Designing a minibinder for a uracil DNA glycosylase superfamily protein

The target is a uracil DNA glycosylase superfamily protein from Sphingomonadales.

Target sequence: MTVIGDREHVTDPLTRAETYLGDKGMLNCPGAVLYSSYDTLAPCPMYILGLNPGGDDSVKSTIADNIFASRRGNNSYLDEEWSRNGRLQKRGQAVLQRRMQNVASLVGINLRHIPATNLAFTRSRNIAGHLDFHGAVELCKPVHEIFLSAVQPKLLFTFGNVRHFANSFVLDQCEERSAYHANWKAYRGRVVFGSRSFAFGNVPHLSLWGGENKNDVLRWALEAAISPS

Starting binder: GEEDLTPEEREDLSNYRGVVQEAGKDPDETKTFADLRAKLDEILRVADQEGVSDAVYEALKAIVRDQLREAKAEGWPGAEDDED

Predicted complex (target, then binder):
């Protein structure tokens, strides 16, 4: 059984990730490895990263189900109907879905072409409810290395509490600014993952923050994906 | 209620308390009691997803409960139709 490696005709990034996740026994876990279509695992200026898949206990779809959907062109932010507080929302119309569409609009890239994923692929109601969230992130890092090698983004754009990204990656030269909401901040700087370095942007969790009056903060955090230099 | 929170827990609680306090202040997004409850429930869900400690989460639930009680007392539209 192959862990990760150069299998002859099955070397595309998602197949390599699938092989690795299968070797770790994760394919039948509730969760998702990609929120974007598999063909987004190609050069793109931006790579989107959240914390982990959301949803309540009634969401039973597995990582394997997500891989099949991704290969068929599914985009979680555009094509899925998400439930919020027991109410099913129209496809692409949940708050986080709409805010991700705004992020793509601000950078001028079609959201269907932007690779999007999470630090950990397993679904849980909360990070504290994960058996070991830091361990889950460590298990997922080899997949991120595969994906980042294929994408080579200018910017790693993240949303949610910056400490989880700081615990997972090496952040460097980060500056902060007010997010104009409570005590929340946005962050901008560099991130090191393995031997790779990218610009880094972080904003508060887009389910709670990111309306139109926040576009100046969003553009600030997204600058490396907007500016060609 | 924990008597002492860690520095990390105090920072988490402070951040989410500010978010809760601002939840009802956007009249274009939050007009009715149902709107406010949905916003506060989402704040709790995200805090939970982001892994705040049990102590922080319980404190935040208490803050949300107090906010909802205050909104009912202030006569927010639809508050009499909402069931706890």
């Amino acid at each position: 059984m192959t862990v990760i490696g150069d299998r002859e005709h099955v070397t595309d990034p998602l197949t390599r990730a699938e092989t690795y996740l299968g070797d770790k026994g994760m394919l039948n876990c509730p969760g998702a490895v990609l929120y974007s279509s598999y063909d987004t695992l190609a050069p793109c200026p931006m790579y989107i990263l959240g914390l982990n898949p959301g949803g309540d206990d009634s969401v039973k779809s597995t990582i394997a189900d997500n891989i099949f959907a991704s290969r068929r062109g599914n985009n979680s932010y555009l094509d899925e109907e998400w439930s919020r507080n027991g109410r099913l929302q129209k496809r692409g119309q949940a708050v986080l879905q709409r805010r991700m569409q705004n992020v793509a609009s601000l950078v001028g890239i079609n959201l269907r072409h932007i690779p999007a994923t999470n630090l950990a692929f397993t679904r849980s109601r909360n990070i504290a409810g994960h058996l070991d969230f830091h361990g889950a992130v460590e298990l997922c890092k080899p997949v991120h290395e595969i994906f980042l090698s294929a994408v080579q983004p200018k910017l790693l754009f993240t949303f949610g509490n910056v400490r989880h990204f700081a615990n997972s990656f090496v952040l460097d030269q980060c500056e902060e600014r007010s997010a104009y909401h409570a005590n929340w901040k946005a962050y901008r700087g560099r991130v090191v993952f393995g031997s790779r370095s990218f610009a880094f942007g972080n904003v508060p969790h887009l389910s709670l923050w990111g309306g139109e009056n926040k576009n100046d903060v969003l553009r600030w955090a997204l600058e490396a994906a907007i500016s060609p230099s | 209620g924990e008597e002492d929170l860690t520095p990390e827990e105090r920072e988490d609680l402070s951040n989410y308390r500010g978010v809760v306090q601002e939840a009802g202040k956007d009249p274009d997004e939050t007009k009715t009691f149902a709107d406010l409850r949905a916003k506060l429930d989402e704040i709790l869900r995200v805090a939970d997803q982001e892994g705040v400690s049990d102590a922080v989460y319980e404190a935040l639930k208490a803050i949300v409960r107090d906010q909802l009680r205050e909104a009912k007392a202030e006569g927010w539209p639809g508050a009499e139709d909402d069931e706890d």

All structures and effects on binding described here are computed predictions, not measurements.

1. Q: What does the swap E50D do in the binder's second helix? E50 rests against the target's L51, G160 and H205, with hydrogen bonds involving target N161 and H164. A: Predicted affinity holds steady, so the starting design remains the current lead. D50 loses that packing but keeps both hydrogen bonds and the negative charge, which may matter more than length.

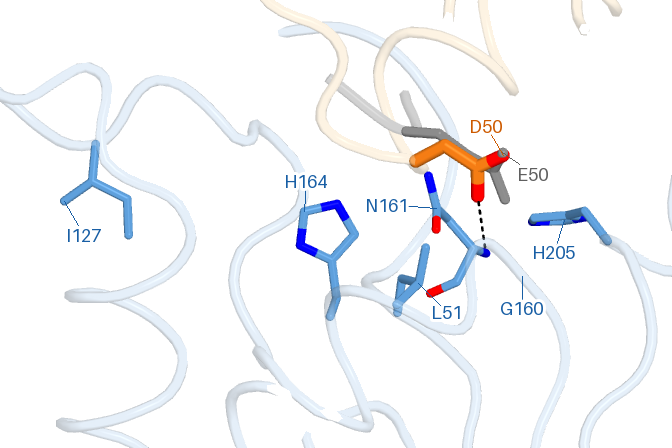
E50D near target L51, G160, N161, H164 and H205, with the old side chain gray, the new one orange and target residues blue. Here and below, any dashes link polar atoms that lie close in one sampled model; only those that persist from model to model count as bonds in the text.

2. Q: How do Y16E and D48T fare together? Y16, in the first helix, leans on target W184, while D48, in the second, forms a salt bridge with target R125 and a hydrogen bond with N126. A: The calculation disfavors the pair, and the binder cannot be placed reliably. Losing either the aromatic contact or the salt bridge could be responsible.

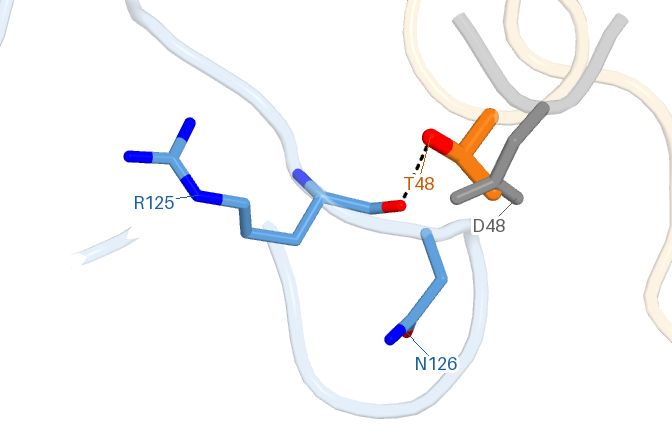
D48T beside target R125 and N126.

3. Q: What about G51S, in the loop after the second helix? The glycine only grazes target R163. A: Predicted affinity is essentially unchanged, and the swap is not kept. Serine brushes target F133 and H164, probably too lightly to matter.

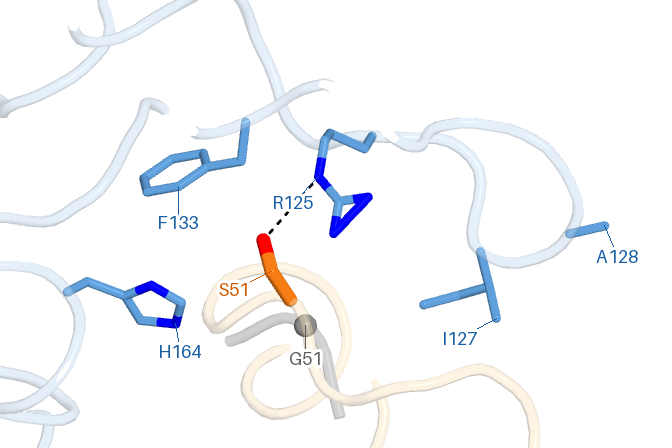
G51S with target residues including F133 and H164.

4. Q: What happens with G18F in the first helix and I43V in the second? G18 just reaches target A182, and I43 sits against target L208. A: Predicted affinity rises, and this design becomes the current lead. F18 lies against target H181 and A182, while V43 keeps only faint contact with L208. Covering more surface at 18 is a plausible explanation, though neither swap is tested alone.

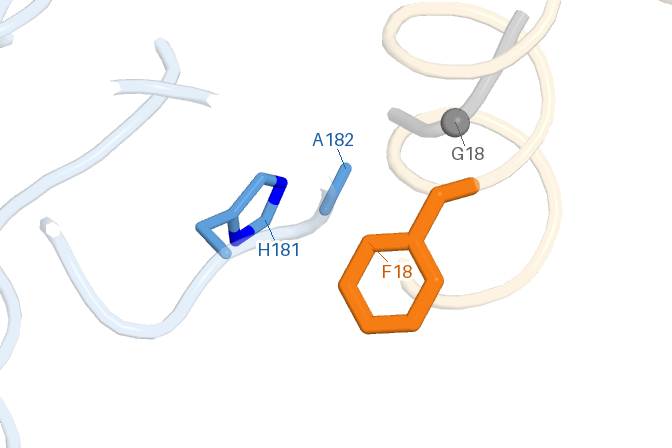
G18F next to target H181 and A182.

5. Q: How does the lead respond to V19M and G51Y? In the first helix V19 contacts target W184, and the loop's G51 skims target R163. A: The design is disfavored by the calculation and dropped. M19 reaches target H181, W184 and L208, and Y51 settles against target L131 and F133. These added contacts do not explain the decline.

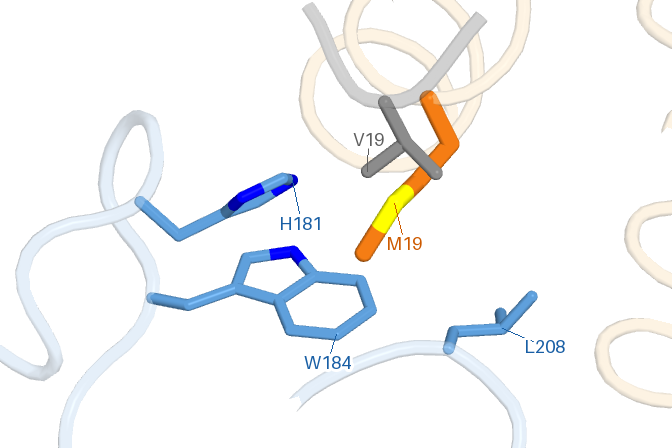
V19M among target H181, W184 and L208.

6. Q: What comes of N15D with D48R? N15, in the first helix, touches target A182 and W184 and hydrogen-bonds to the backbone of N183. D48 rests on target N126. A: Predicted affinity falls. D15 loses the hydrogen bond, perhaps because aspartate lacks asparagine's donor group. R48 makes only glancing contact with target R125, a like charge, so either swap could be costly.

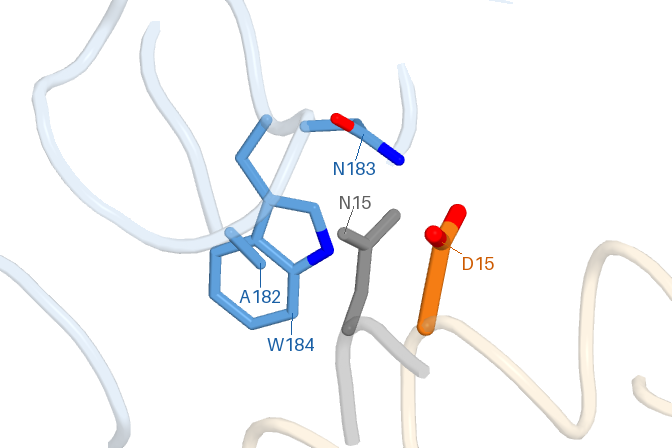
N15D near target A182, N183 and W184.

7. Q: What is the effect of E29S plus Q49L? E29, in the loop between the helices, forms a salt bridge with target R98. Q49, in the second helix, hydrogen-bonds to target H205 and to the side chain and backbone of N52. A: The calculation disfavors this design. S29 has no lasting contact, and L49 touches target L51 and N52 without hydrogen bonding. The lost polar interactions are the likely cost, though the two sites' shares are unknown.

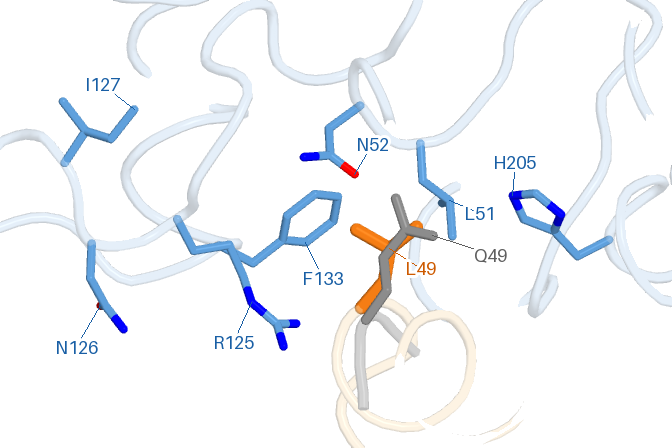
Q49L with target residues including L51, N52 and H205.

8. Q: How do V43E and R45Y play out in the second helix? V43 lightly touches target L208, and R45 brushes target G54, G55 and S207. A: Predicted affinity falls steeply, and no dependable binding arrangement emerges. A charge beside the greasy L208 may be unwelcome, or the tyrosine ring may fit poorly.

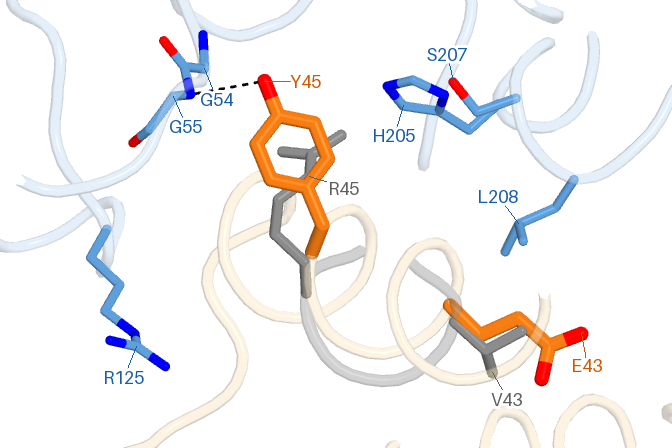
V43E and R45Y near target G54, G55, S207 and L208.

9. Q: What follows from Y16W and E50Q? Y16 lies against target W184 and L208. E50 nestles among target L51, G160, N161 and H205, hydrogen-bonding with N161 and H164. A: The pair is strongly disfavored by the calculation. W16 keeps the same partners, and Q50 keeps all but H205. The lost negative charge is one suspect, since aspartate is tolerated at 50, but the larger ring at 16 could also contribute, as could binder K39 now lying near the like-charged target R99.

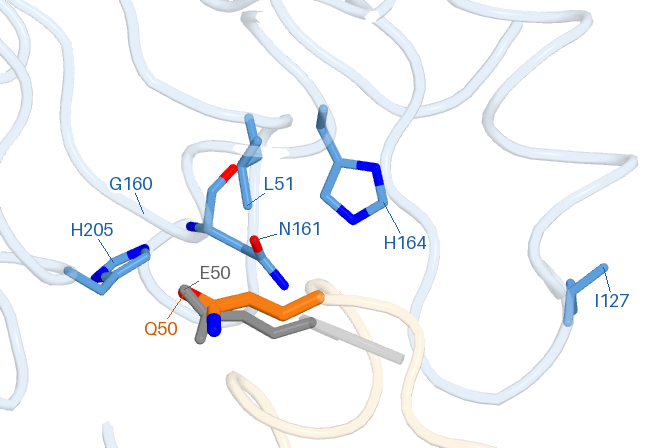
E50Q surrounded by target L51, G160, N161, H164 and H205.

10. Q: And E50L alone? It replaces the same glutamate, with its packing around target L51 and its hydrogen bond to the backbone of target N161. A: Predicted affinity falls sharply, and the binder's placement becomes uncertain. Leucine has neither charge nor side-chain hydrogen bonding. Taken with the aspartate and glutamine designs, this suggests that the pocket prefers an acid.

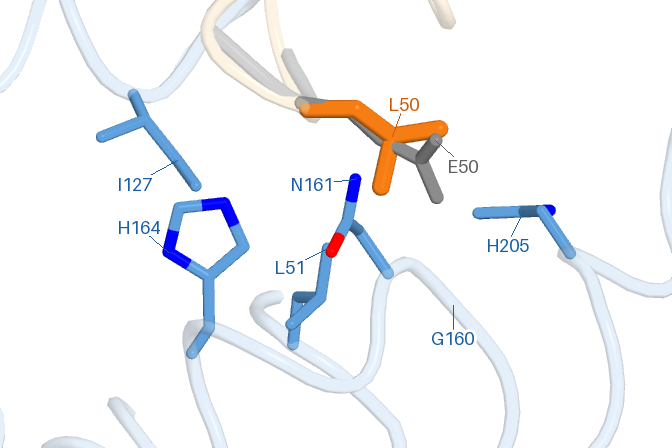
E50L overlaid on the earlier design's pose, near target L51, G160, N161, H164 and H205.

11. Q: What do D12E in the first helix and A34E in the second bring? In the current lead, D12 has no consistent target contact, and A34 grazes target N85. A: The calculation favors the pair, and both swaps carry forward. E12 forms a salt bridge with target R163, and E34 forms one with target R87. Glutamate's reach and charge probably suit these arginines, although the credit cannot be divided.

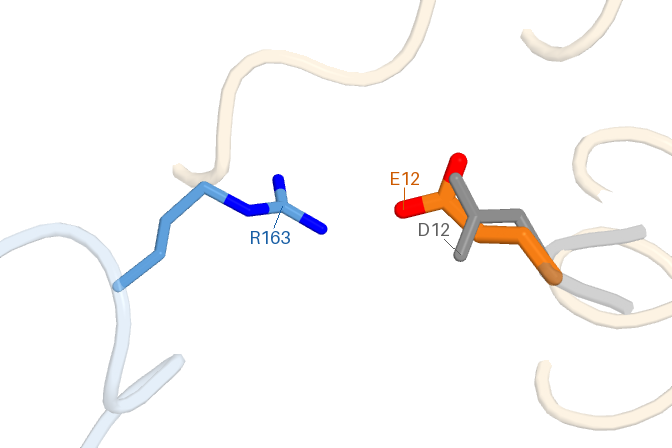
D12E beside target R163.

12. Q: How does V19N fare? The binder's valine sits against target H181 and W184. A: Predicted affinity rises substantially, making this the current lead. N19 rests on target L208 and hydrogen-bonds to its backbone and to H181, while binder E50 gains a hydrogen bond to target H164. The amide seems to satisfy polar groups that valine and methionine leave unpaired.

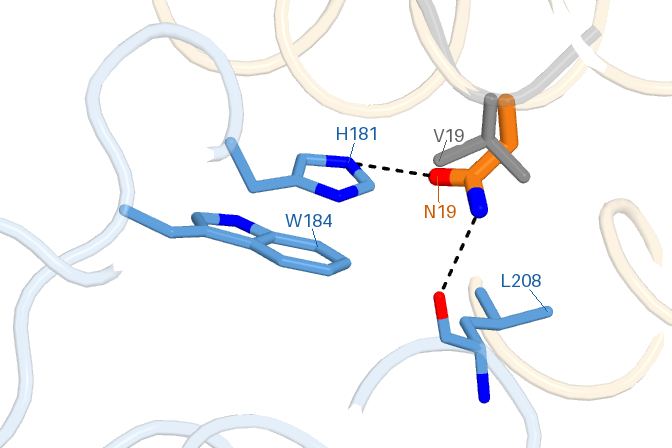
V19N among target H181, W184 and L208.

13. Q: What about K39D with R45S, both in the second helix? K39 skims target R84, and R45 has light contact with target G54, G55 and S207. A: The calculation shows no clear preference, so the lead stands. D39 makes a salt bridge with R84, and S45 just reaches target R125. The new bridge may be too exposed to add much, and arginine appears dispensable at 45.

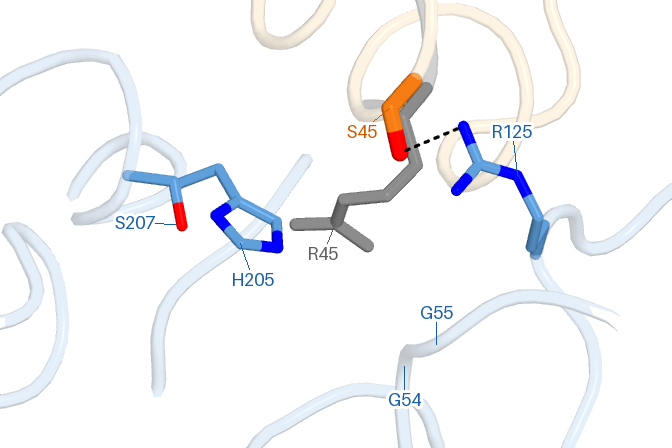
R45S near target G54, G55, R125 and S207.

14. Q: Where do F18L and G51N leave things? F18 covers target H181 and A182, and G51 grazes target R163. A: Predicted affinity stays level, and neither swap is kept. L18 covers the same two residues, suggesting that hydrophobic bulk is enough without a ring. N51 only brushes target F133, R163 and H164.

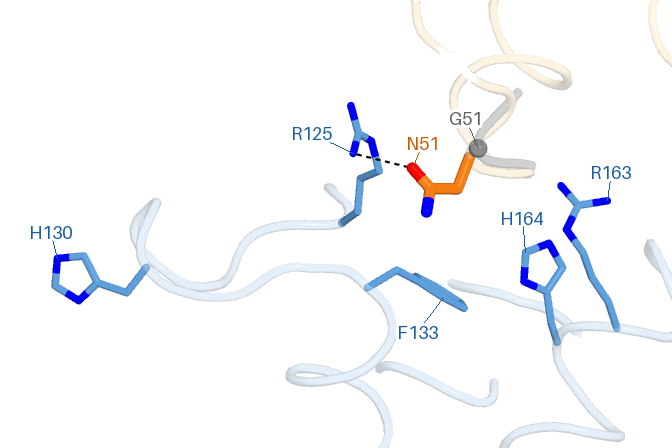
G51N with target residues including F133, R163 and H164.

15. Q: What happens with N19I and Q49Y? N19 hydrogen-bonds to target H181 and L208, and Q49 to target N52 and H205. A: The calculation heavily disfavors this design. I19 lies against target H181 and W184, Y49 makes only weak contact with target L51, N52 and H205, and the hydrogen bonds at both positions disappear. Binder E11 and N15 also lose packing against target N183. This fits the earlier signs that both positions suit an amide.

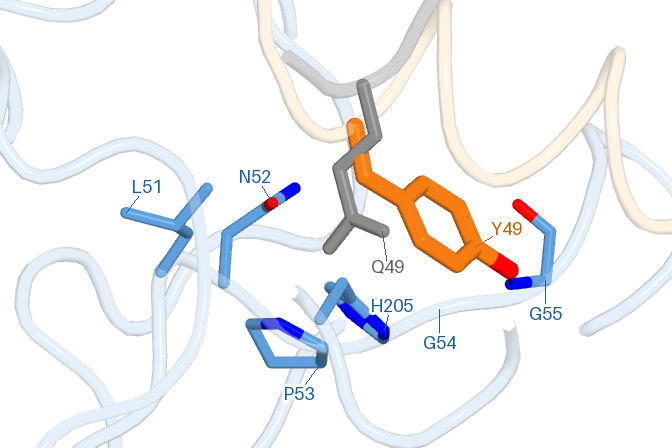
Q49Y with target residues including L51, N52 and H205.

16. Q: How do E34F and A38L perform in the second helix? E34 now only grazes target R87, and A38 sits against target R84. A: Predicted affinity hardly moves, and the lead is retained. F34 lies against R87, while L38 lightly touches target R84, N85 and R87. This edge seems permissive, with no strict need for an acid at 34.

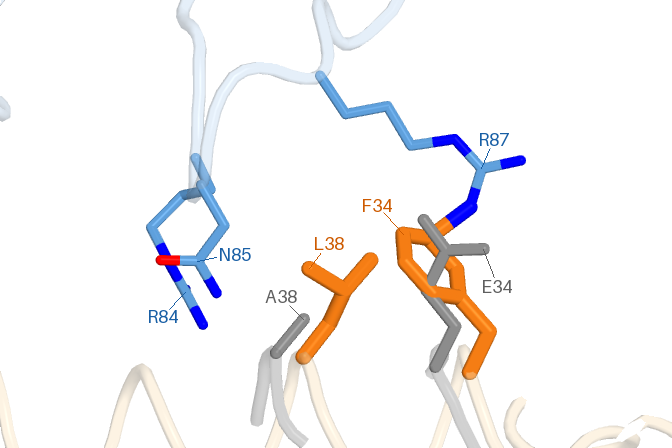
E34F and A38L near target R84, N85 and R87.

17. Q: What does D41N do? This second-helix aspartate hydrogen-bonds to target N85. A: The calculation rates it on a par with the lead, so it is not adopted. N41 touches N85 without the hydrogen bond, while binder D35 gains a salt bridge with target R87, possibly offsetting the loss.

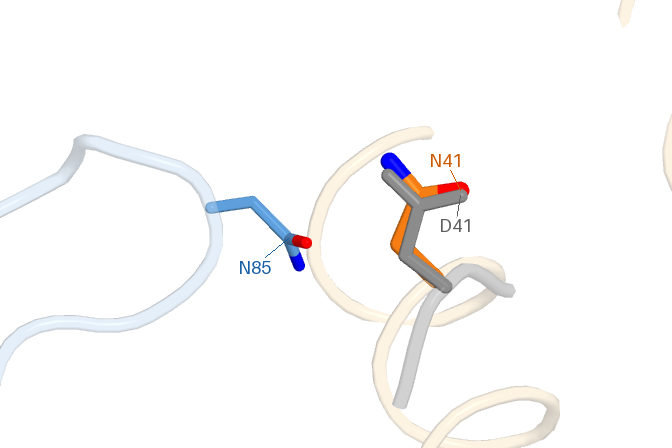
D41N beside target N85.

The best design overall is design 12, which carries D12E, G18F, V19N, A34E and I43V. Its interface is modelled with confidence, and the calculation favors it far above the starting binder.

Final binder: GEEDLTPEEREELSNYRFNVQEAGKDPDETKTFEDLRAKLDEVLRVADQEGVSDAVYEALKAIVRDQLREAKAEGWPGAEDDED

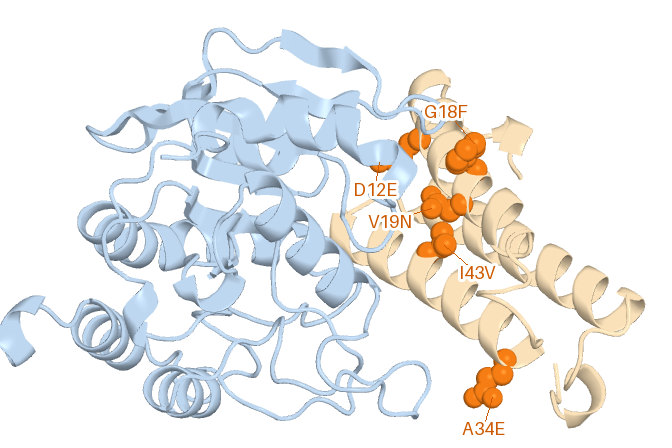
The final complex, with the target pale blue, the binder pale orange and side chains that differ from the start as orange spheres.

What does this target want from a binder? The clearest predictions, both from single swaps, favor asparagine at binder position 19, bonding to target H181 and L208, and an acid at 50, by target N161 and H164. Paired swaps give softer support for Q49 at target N52 and H205, N15 at target N183, Y16 against target W184 and L208, and phenylalanine or leucine at 18 over target H181 and A182. The favored design also sets binder E12 and E29 against target R163 and R98, and binder V46 against target H205 and L208.

Above all, the predictions argue against trading the polar residues at 19, 49 and 50 for hydrophobic ones. Removing the acid at 48, adding one at 16 or 43, and placing tyrosine at 45 or 51 also look risky, though each is seen only alongside another swap. Binder positions 34, 38, 39 and 41 accept the changes tried with no predicted gain, as do serine at 45 and small polar residues at 51.